Designing a minibinder against a DUF1508 domain-containing protein from Acidobacteriota

Target sequence: MYKYTVQAMPGQKAKFEGDPSIKYRVKRENTSIAVSKKGRTEIVRTNLEYEEAMALINGFNEMEGKSQNIRVIEAERKKSLE

Starting binder: MSLREYLEPYRRFVEAVARVIRRKGPTLKEVNIIYEDVLEAYRMIVRLYRSEDDGELRELVREVAREYEEVLEELRRIRRRLRRR

Structure prediction before any mutation:
Amino acid sequence: MYKYTVQAMPGQKAKFEGDPSIKYRVKRENTSIAVSKKGRTEIVRTNLEYEEAMALINGFNEMEGKSQNIRVIEAERKKSLE
Amino acid sequence: MSLREYLEPYRRFVEAVARVIRRKGPTLKEVNIIYEDVLEAYRMIVRLYRSEDDGELRELVREVAREYEEVLEELRRIRRRLRRR
């Protein structure tokens, strides 16, 4: 399972949330890999405007949620209504 | 939840991907990650299409699937260019 987040580019610091004077990157963490192990964190895209980065992580994280929901439903043996 | 409401997050996702990759081309590593995620979502849409019997709803699913196919093909073209460099 991946979790996607937005982060300021290295060496840049946001003065407030969504600060447009800097650039952002999208990174993801594979929660199945132990913390500090190689491959747990990956950079997905760099040099993004804040709005672009947010739109991407919202989409990526929502798609992860849909995939997880399908697996949970199938594992429970009981079908719940959507 | 209607099928239209269910599909809206899929449409938003692929639209966001398309907009960003058209503004700024991804690196090879970035393309590979994005491609896998878009493809996984596409597979869920294909499964839905195979199970839907209502003509209007099938058309809606087909429309979304074609949006995904266009972006996947664009990503494949980008990846081919990056591998030849």

None of these binders has been made or tested, so every structure and binding effect is a prediction.

What happens if the binder takes P9A, E30D and I33L together? Pro9 rests against the target's Glu62 and Lys66, Glu30 forms a salt bridge with the target's Arg45, and Ile33 lies on the target's Arg28 and Val44. The predicted effect is strongly negative. The binder cannot be placed reliably, and no single mutation can be blamed.

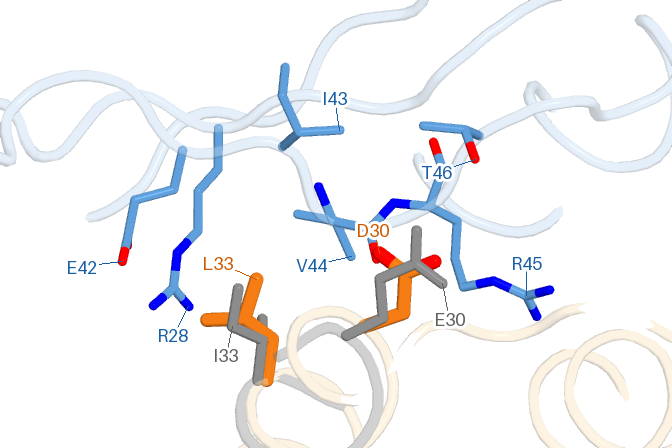
E30D and I33L overlaid on the earlier pose near target Arg28, Val44 and Arg45, with old side chains gray, new ones orange and target residues blue. These views use one predicted model apiece and draw its polar contacts as dashes; the description keeps to bonds found in a majority of the models.

How much does a hydroxyl matter? Y6F removes it from Tyr6, which only grazes the target's Lys66. The predicted effect is large and negative, and the binding position becomes uncertain. So faint a contact does not explain this result.

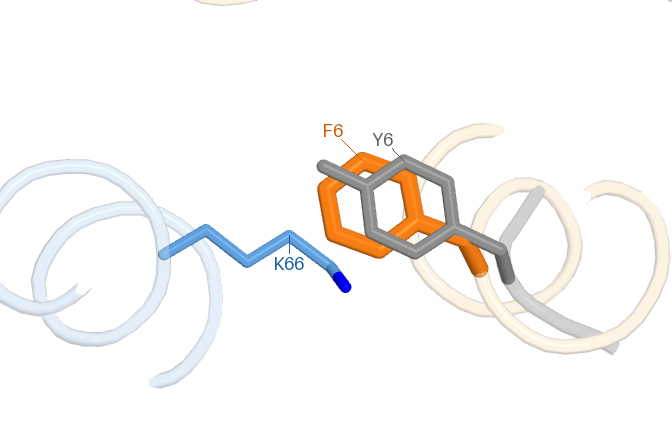
Y6F overlaid on the earlier pose beside target Lys66.

What about K24Y, in the binder's loop? Lys24 touches the target's Asn47 and hydrogen-bonds to its Arg45 and Thr46, placing a positive charge near that arginine. The predicted effect is neutral, so the starting design stays. Tyr24 retains only the backbone bond to Arg45; relief from charge repulsion may offset the lost contacts.

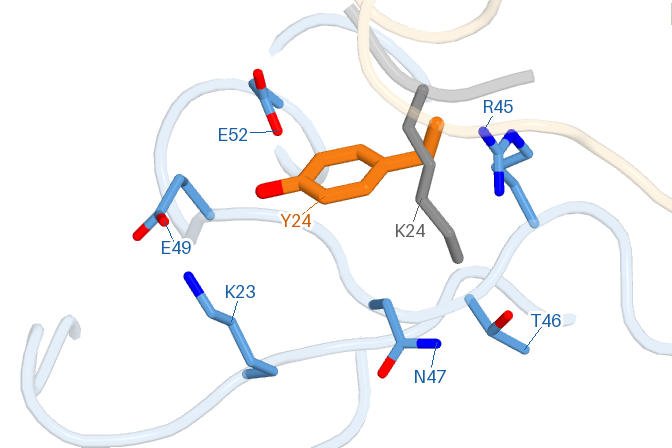
K24Y near target Arg45, Thr46 and Asn47.

Now take P9S alone: what follows when serine replaces the ring lying against the target's Glu62 and Lys66? The predicted effect is strongly negative, with no dependable docking. Proline offers a compact nonpolar surface and a constrained backbone, and either may matter here.

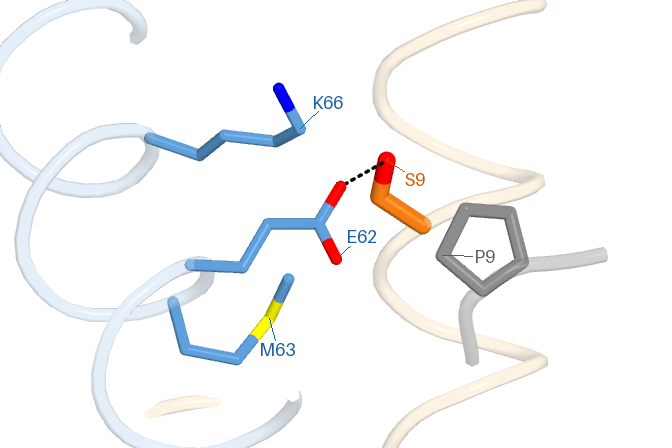
P9S beside target Glu62, Met63 and Lys66.

What does one extra methylene do in D37E? Asp37, in the binder's second helix, hydrogen-bonds to the target's Tyr4, pairs with its Arg28 and touches its Phe60, close to the like-charged Glu64. The predicted effect is positive, and this becomes the running best. Glu37 keeps the same partners, while the binder's Ala16 and Val20 gain contact with the target's Leu56 and Leu48, respectively. The longer acid may let the binder settle differently.

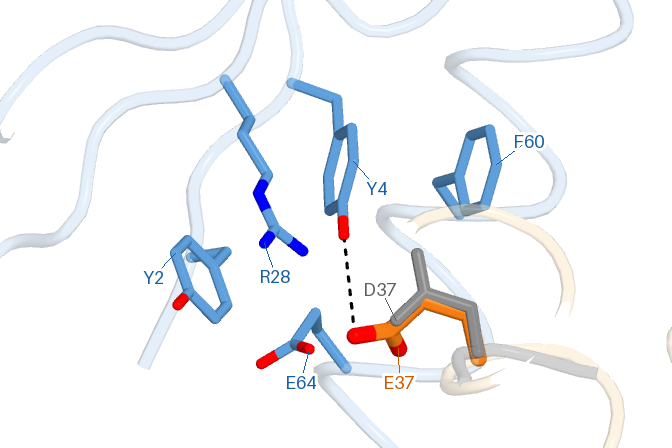
D37E among target Tyr4, Arg28, Phe60 and Glu64.

How do Y6L, P9I and P26I fare together? Tyr6 skims the target's Lys66, Pro9 meets its Glu62 and Lys66, and Pro26 leans on its Arg45. The predicted effect is negative. Leu6 reaches the target's Lys66 and Ile70, and Ile26 stays on Arg45, but Ile9 holds only Glu62. Poorer packing around position 9 could contribute, though this round cannot separate the mutations.

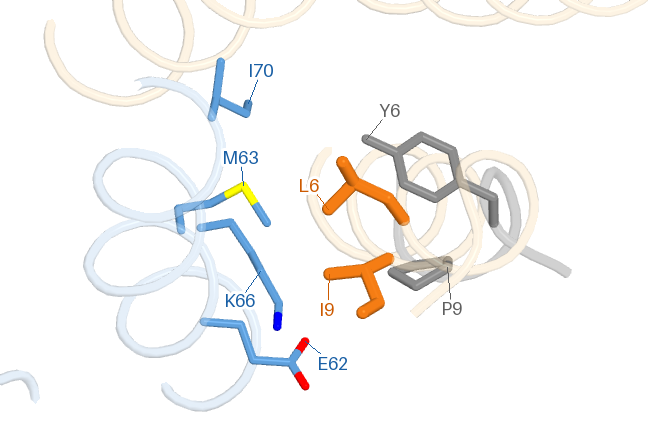
P9I and Y6L near target Glu62, Lys66 and Ile70.

And P9K with V20A and I34T? Pro9 adjoins the target's Glu62 and Lys66, Val20 nestles against its Arg45, Leu48 and Leu56, and Ile34 brushes its Val44, Arg45 and Phe60. Here the predicted effect is strongly negative, and no trustworthy arrangement emerges. Each mutation shrinks a nonpolar side chain or makes the position polar, which plausibly erodes hydrophobic packing.

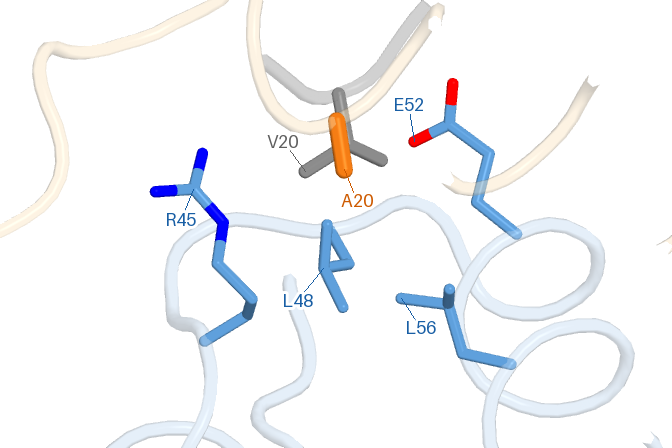
V20A near target Arg45, Leu48 and Leu56.

What do you expect from P26D, I33Y and E37F? Pro26 touches the target's Arg45, Ile33 covers its Arg28, Glu42 and Val44, and Glu37 bonds to its Tyr4 and Arg28. The predicted effect is large and negative, leaving the binder's placement unresolved. Phenylalanine cannot replace the acid's hydrogen bond or salt bridge, a likely cost, although the other mutations may share responsibility.

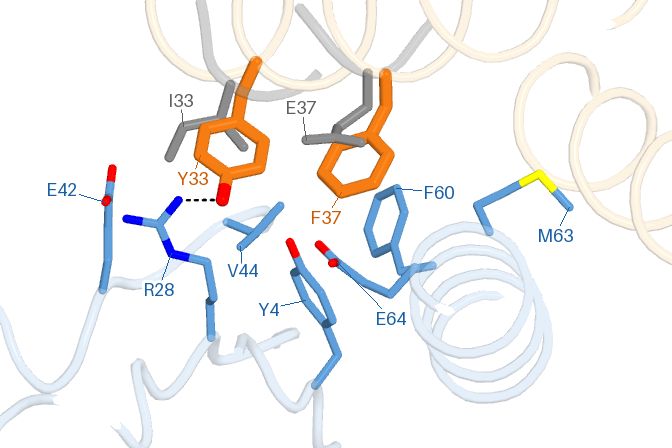
E37F and I33Y near target Tyr4, Arg28, Val44 and Phe60.

Where do R23K, P26I and I34L lead? Arg23 pairs with the target's Glu52, Pro26 sits against its Arg45, and Ile34 makes only glancing contact with its Val44, Arg45 and Phe60. The predicted effect is positive, and all three enter the running best. Lys23 preserves the salt bridge, touches the target's Leu48 and adds hydrogen bonds involving the backbone with its Arg45 and Asn47. Ile26 stays on Arg45, Leu34 settles onto Val44, and the binder's Glu36 now pairs with the target's Arg28. Together they appear to fit the target's strands more closely.

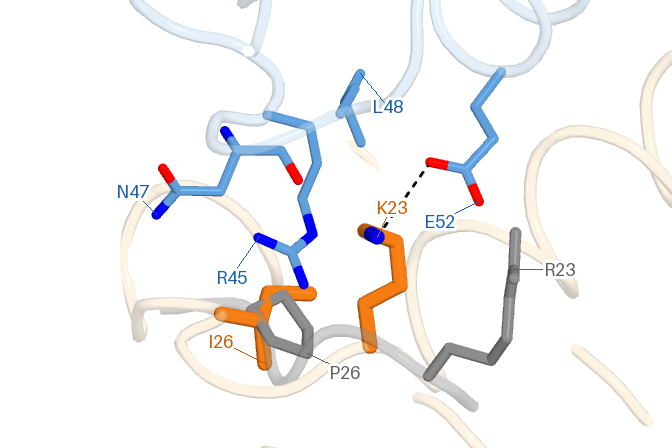
R23K and P26I beside target Arg45, Asn47, Leu48 and Glu52.

What comes of R19N, E30W and I33D? Arg19 forms salt bridges with the target's Glu51 and Glu52, Glu30 bonds to its Arg45 and Thr46, and Ile33 lies across its Arg28, Glu42 and Val44. The predicted effect is strongly negative, and the complex has no reliable geometry. Removing complementary charges while putting an acid beside Glu42 and the nonpolar Val44 offers a possible explanation.

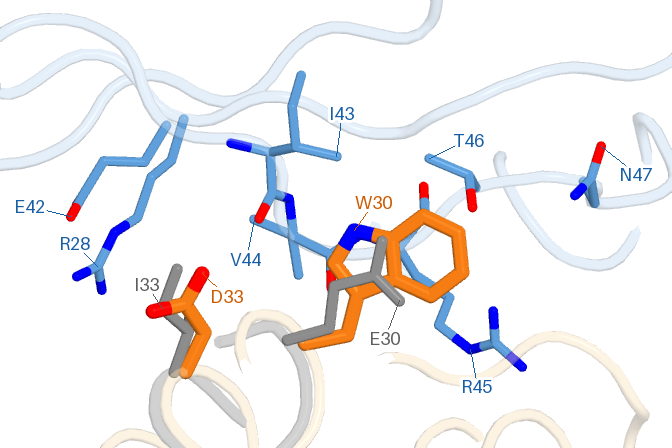
E30W and I33D overlaid on the earlier pose near target Glu42, Val44, Arg45 and Thr46.

What does F13G do? Phe13, in the binder's first helix, lies over the target's Gly59, Phe60 and Met63. The predicted effect is large and negative. Gly13 scarcely reaches Gly59 and Met63, and the binder's loop loses hydrogen bonds. The ring probably fills the space above the target's glycine, and glycine is also a poor helix former.

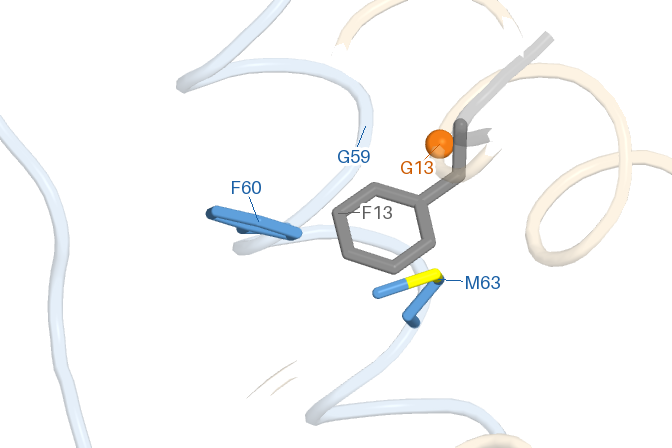
F13G facing target Gly59, Phe60 and Met63.

How about A16M, one turn along, where Ala16 meets the target's Ala55 and Leu56? The predicted effect is negative. Met16 touches the same residues, but the binder's Val20 loses the target's Leu56, and its Ala41 loses the target's Met63. The added bulk may hold the helices apart.

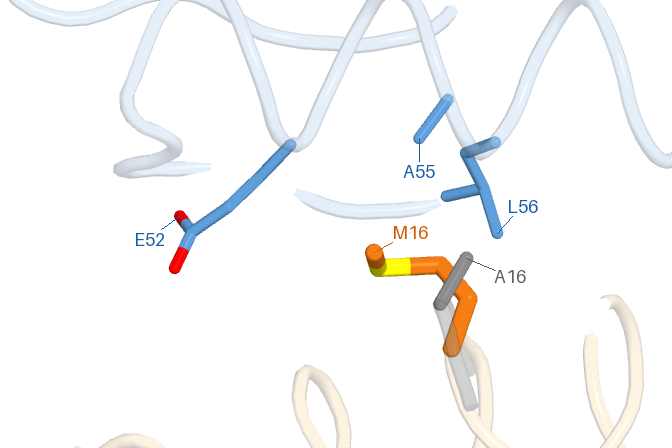
A16M beside target Glu52, Ala55 and Leu56.

What if P9T puts a branched, polar side chain where Pro9 meets the target's Glu62 and Lys66? The predicted effect is negative. Thr9 keeps both contacts and adds the target's Met63, while the binder's Tyr10 and Met44 slip off Lys66. Proline's shape or rigidity may matter more than how many neighbors it touches.

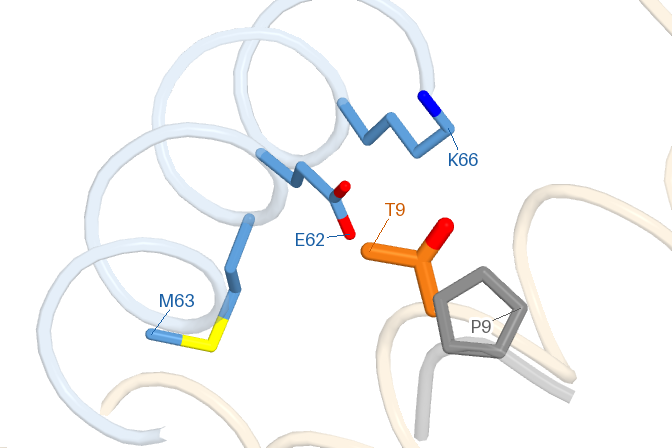
P9T near target Glu62, Met63 and Lys66.

How does the binder respond to Y6T, G25P and E37D? Tyr6 now rests on the target's Lys66 with a backbone hydrogen bond, Gly25 grazes its Arg45, and Glu37 engages its Tyr4, Arg28 and Phe60. The predicted effect is positive, making this the running best. Thr6 hardly meets Lys66, Pro25 gains a backbone bond to Arg45, and Asp37 keeps the same partners. The binder's Tyr10 also bonds to the target's Ser67, and its Phe13 reaches the target's Tyr4. Proline may stiffen the loop, but the credit belongs to the set, especially since glutamate was earlier favored at position 37.

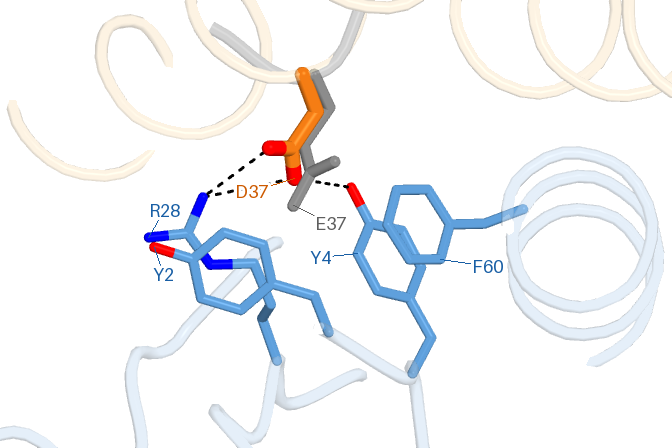
E37D among target Tyr2, Tyr4, Arg28 and Phe60.

What about D37E in this setting, alongside P9I and L75Y? Asp37 engages the target's Tyr4, Arg28 and Phe60, Pro9 touches its Glu62, Met63 and Lys66, and Leu75, in the third helix, has no lasting target contact. The predicted effect is strongly negative. Ile9 keeps proline's partners and Tyr75 stays off the interface, but Glu37 and the binder's Phe13 both lose Tyr4. The preferred acid may depend on its surroundings, or the accompanying mutations may be responsible.

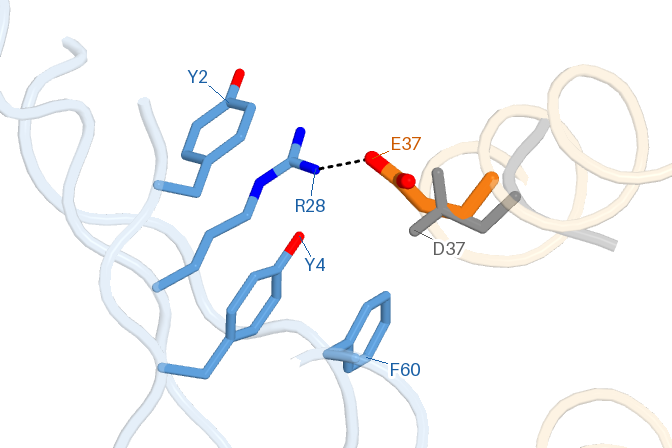
D37E near target Tyr2, Tyr4, Arg28 and Phe60.

What follows from T6M, P9S and E36S? Thr6 skims the target's Lys66, Pro9 contacts its Glu62, Met63 and Lys66, and Glu36 pairs with its Arg28. The predicted effect is large and negative. Met6 spreads across the target's Lys66, Ile70 and Ile73, but Ser9 gives up Met63 and Ser36 loses the salt bridge. These losses probably outweigh the new packing, consistent with the earlier result for P9S alone.

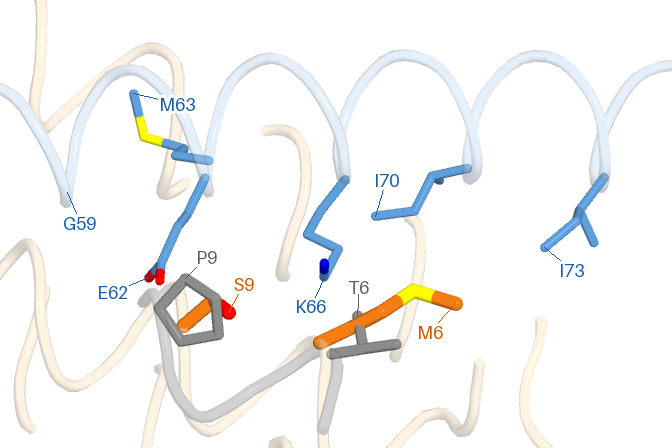
P9S and T6M near target Glu62, Met63, Lys66, Ile70 and Ile73.

The best design overall comes from round 14 and is predicted to bind far better than the start. It carries Y6T, R23K, G25P, P26I and I34L, with position 37 back at aspartate.

Final binder: MSLRETLEPYRRFVEAVARVIRKKPITLKEVNILYEDVLEAYRMIVRLYRSEDDGELRELVREVAREYEEVLEELRRIRRRLRRR

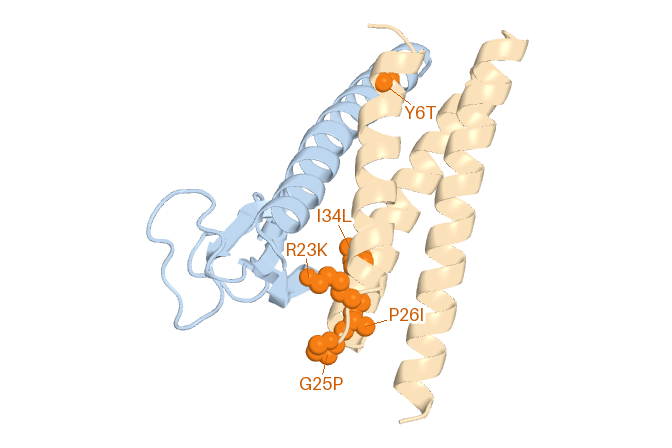
The final complex, with the target pale blue, the binder pale orange and side chains that differ from the start as orange spheres.

So what does this target want? Along its helix from Ala55 to Lys66, the predictions favor a close, largely nonpolar fit, with proline at binder position 9, an aromatic ring at 13 and a small side chain at 16. The binder's Tyr10 and Val20 extend this surface.

Against the target's strands, they favor an acid at binder position 37 for Tyr4 and Arg28, and aliphatic side chains at 26, 33 and 34 around Val44 and Arg45. The favored design also pairs its Glu30, Glu36 and Lys23 with the target's Arg45, Arg28 and Glu52, respectively. Apart from position 37, support for these choices comes from modelled contacts and grouped mutations.

The predictions argue against replacing the binder's Pro9, hollowing out position 13, crowding position 16 or removing charges that pair with the target.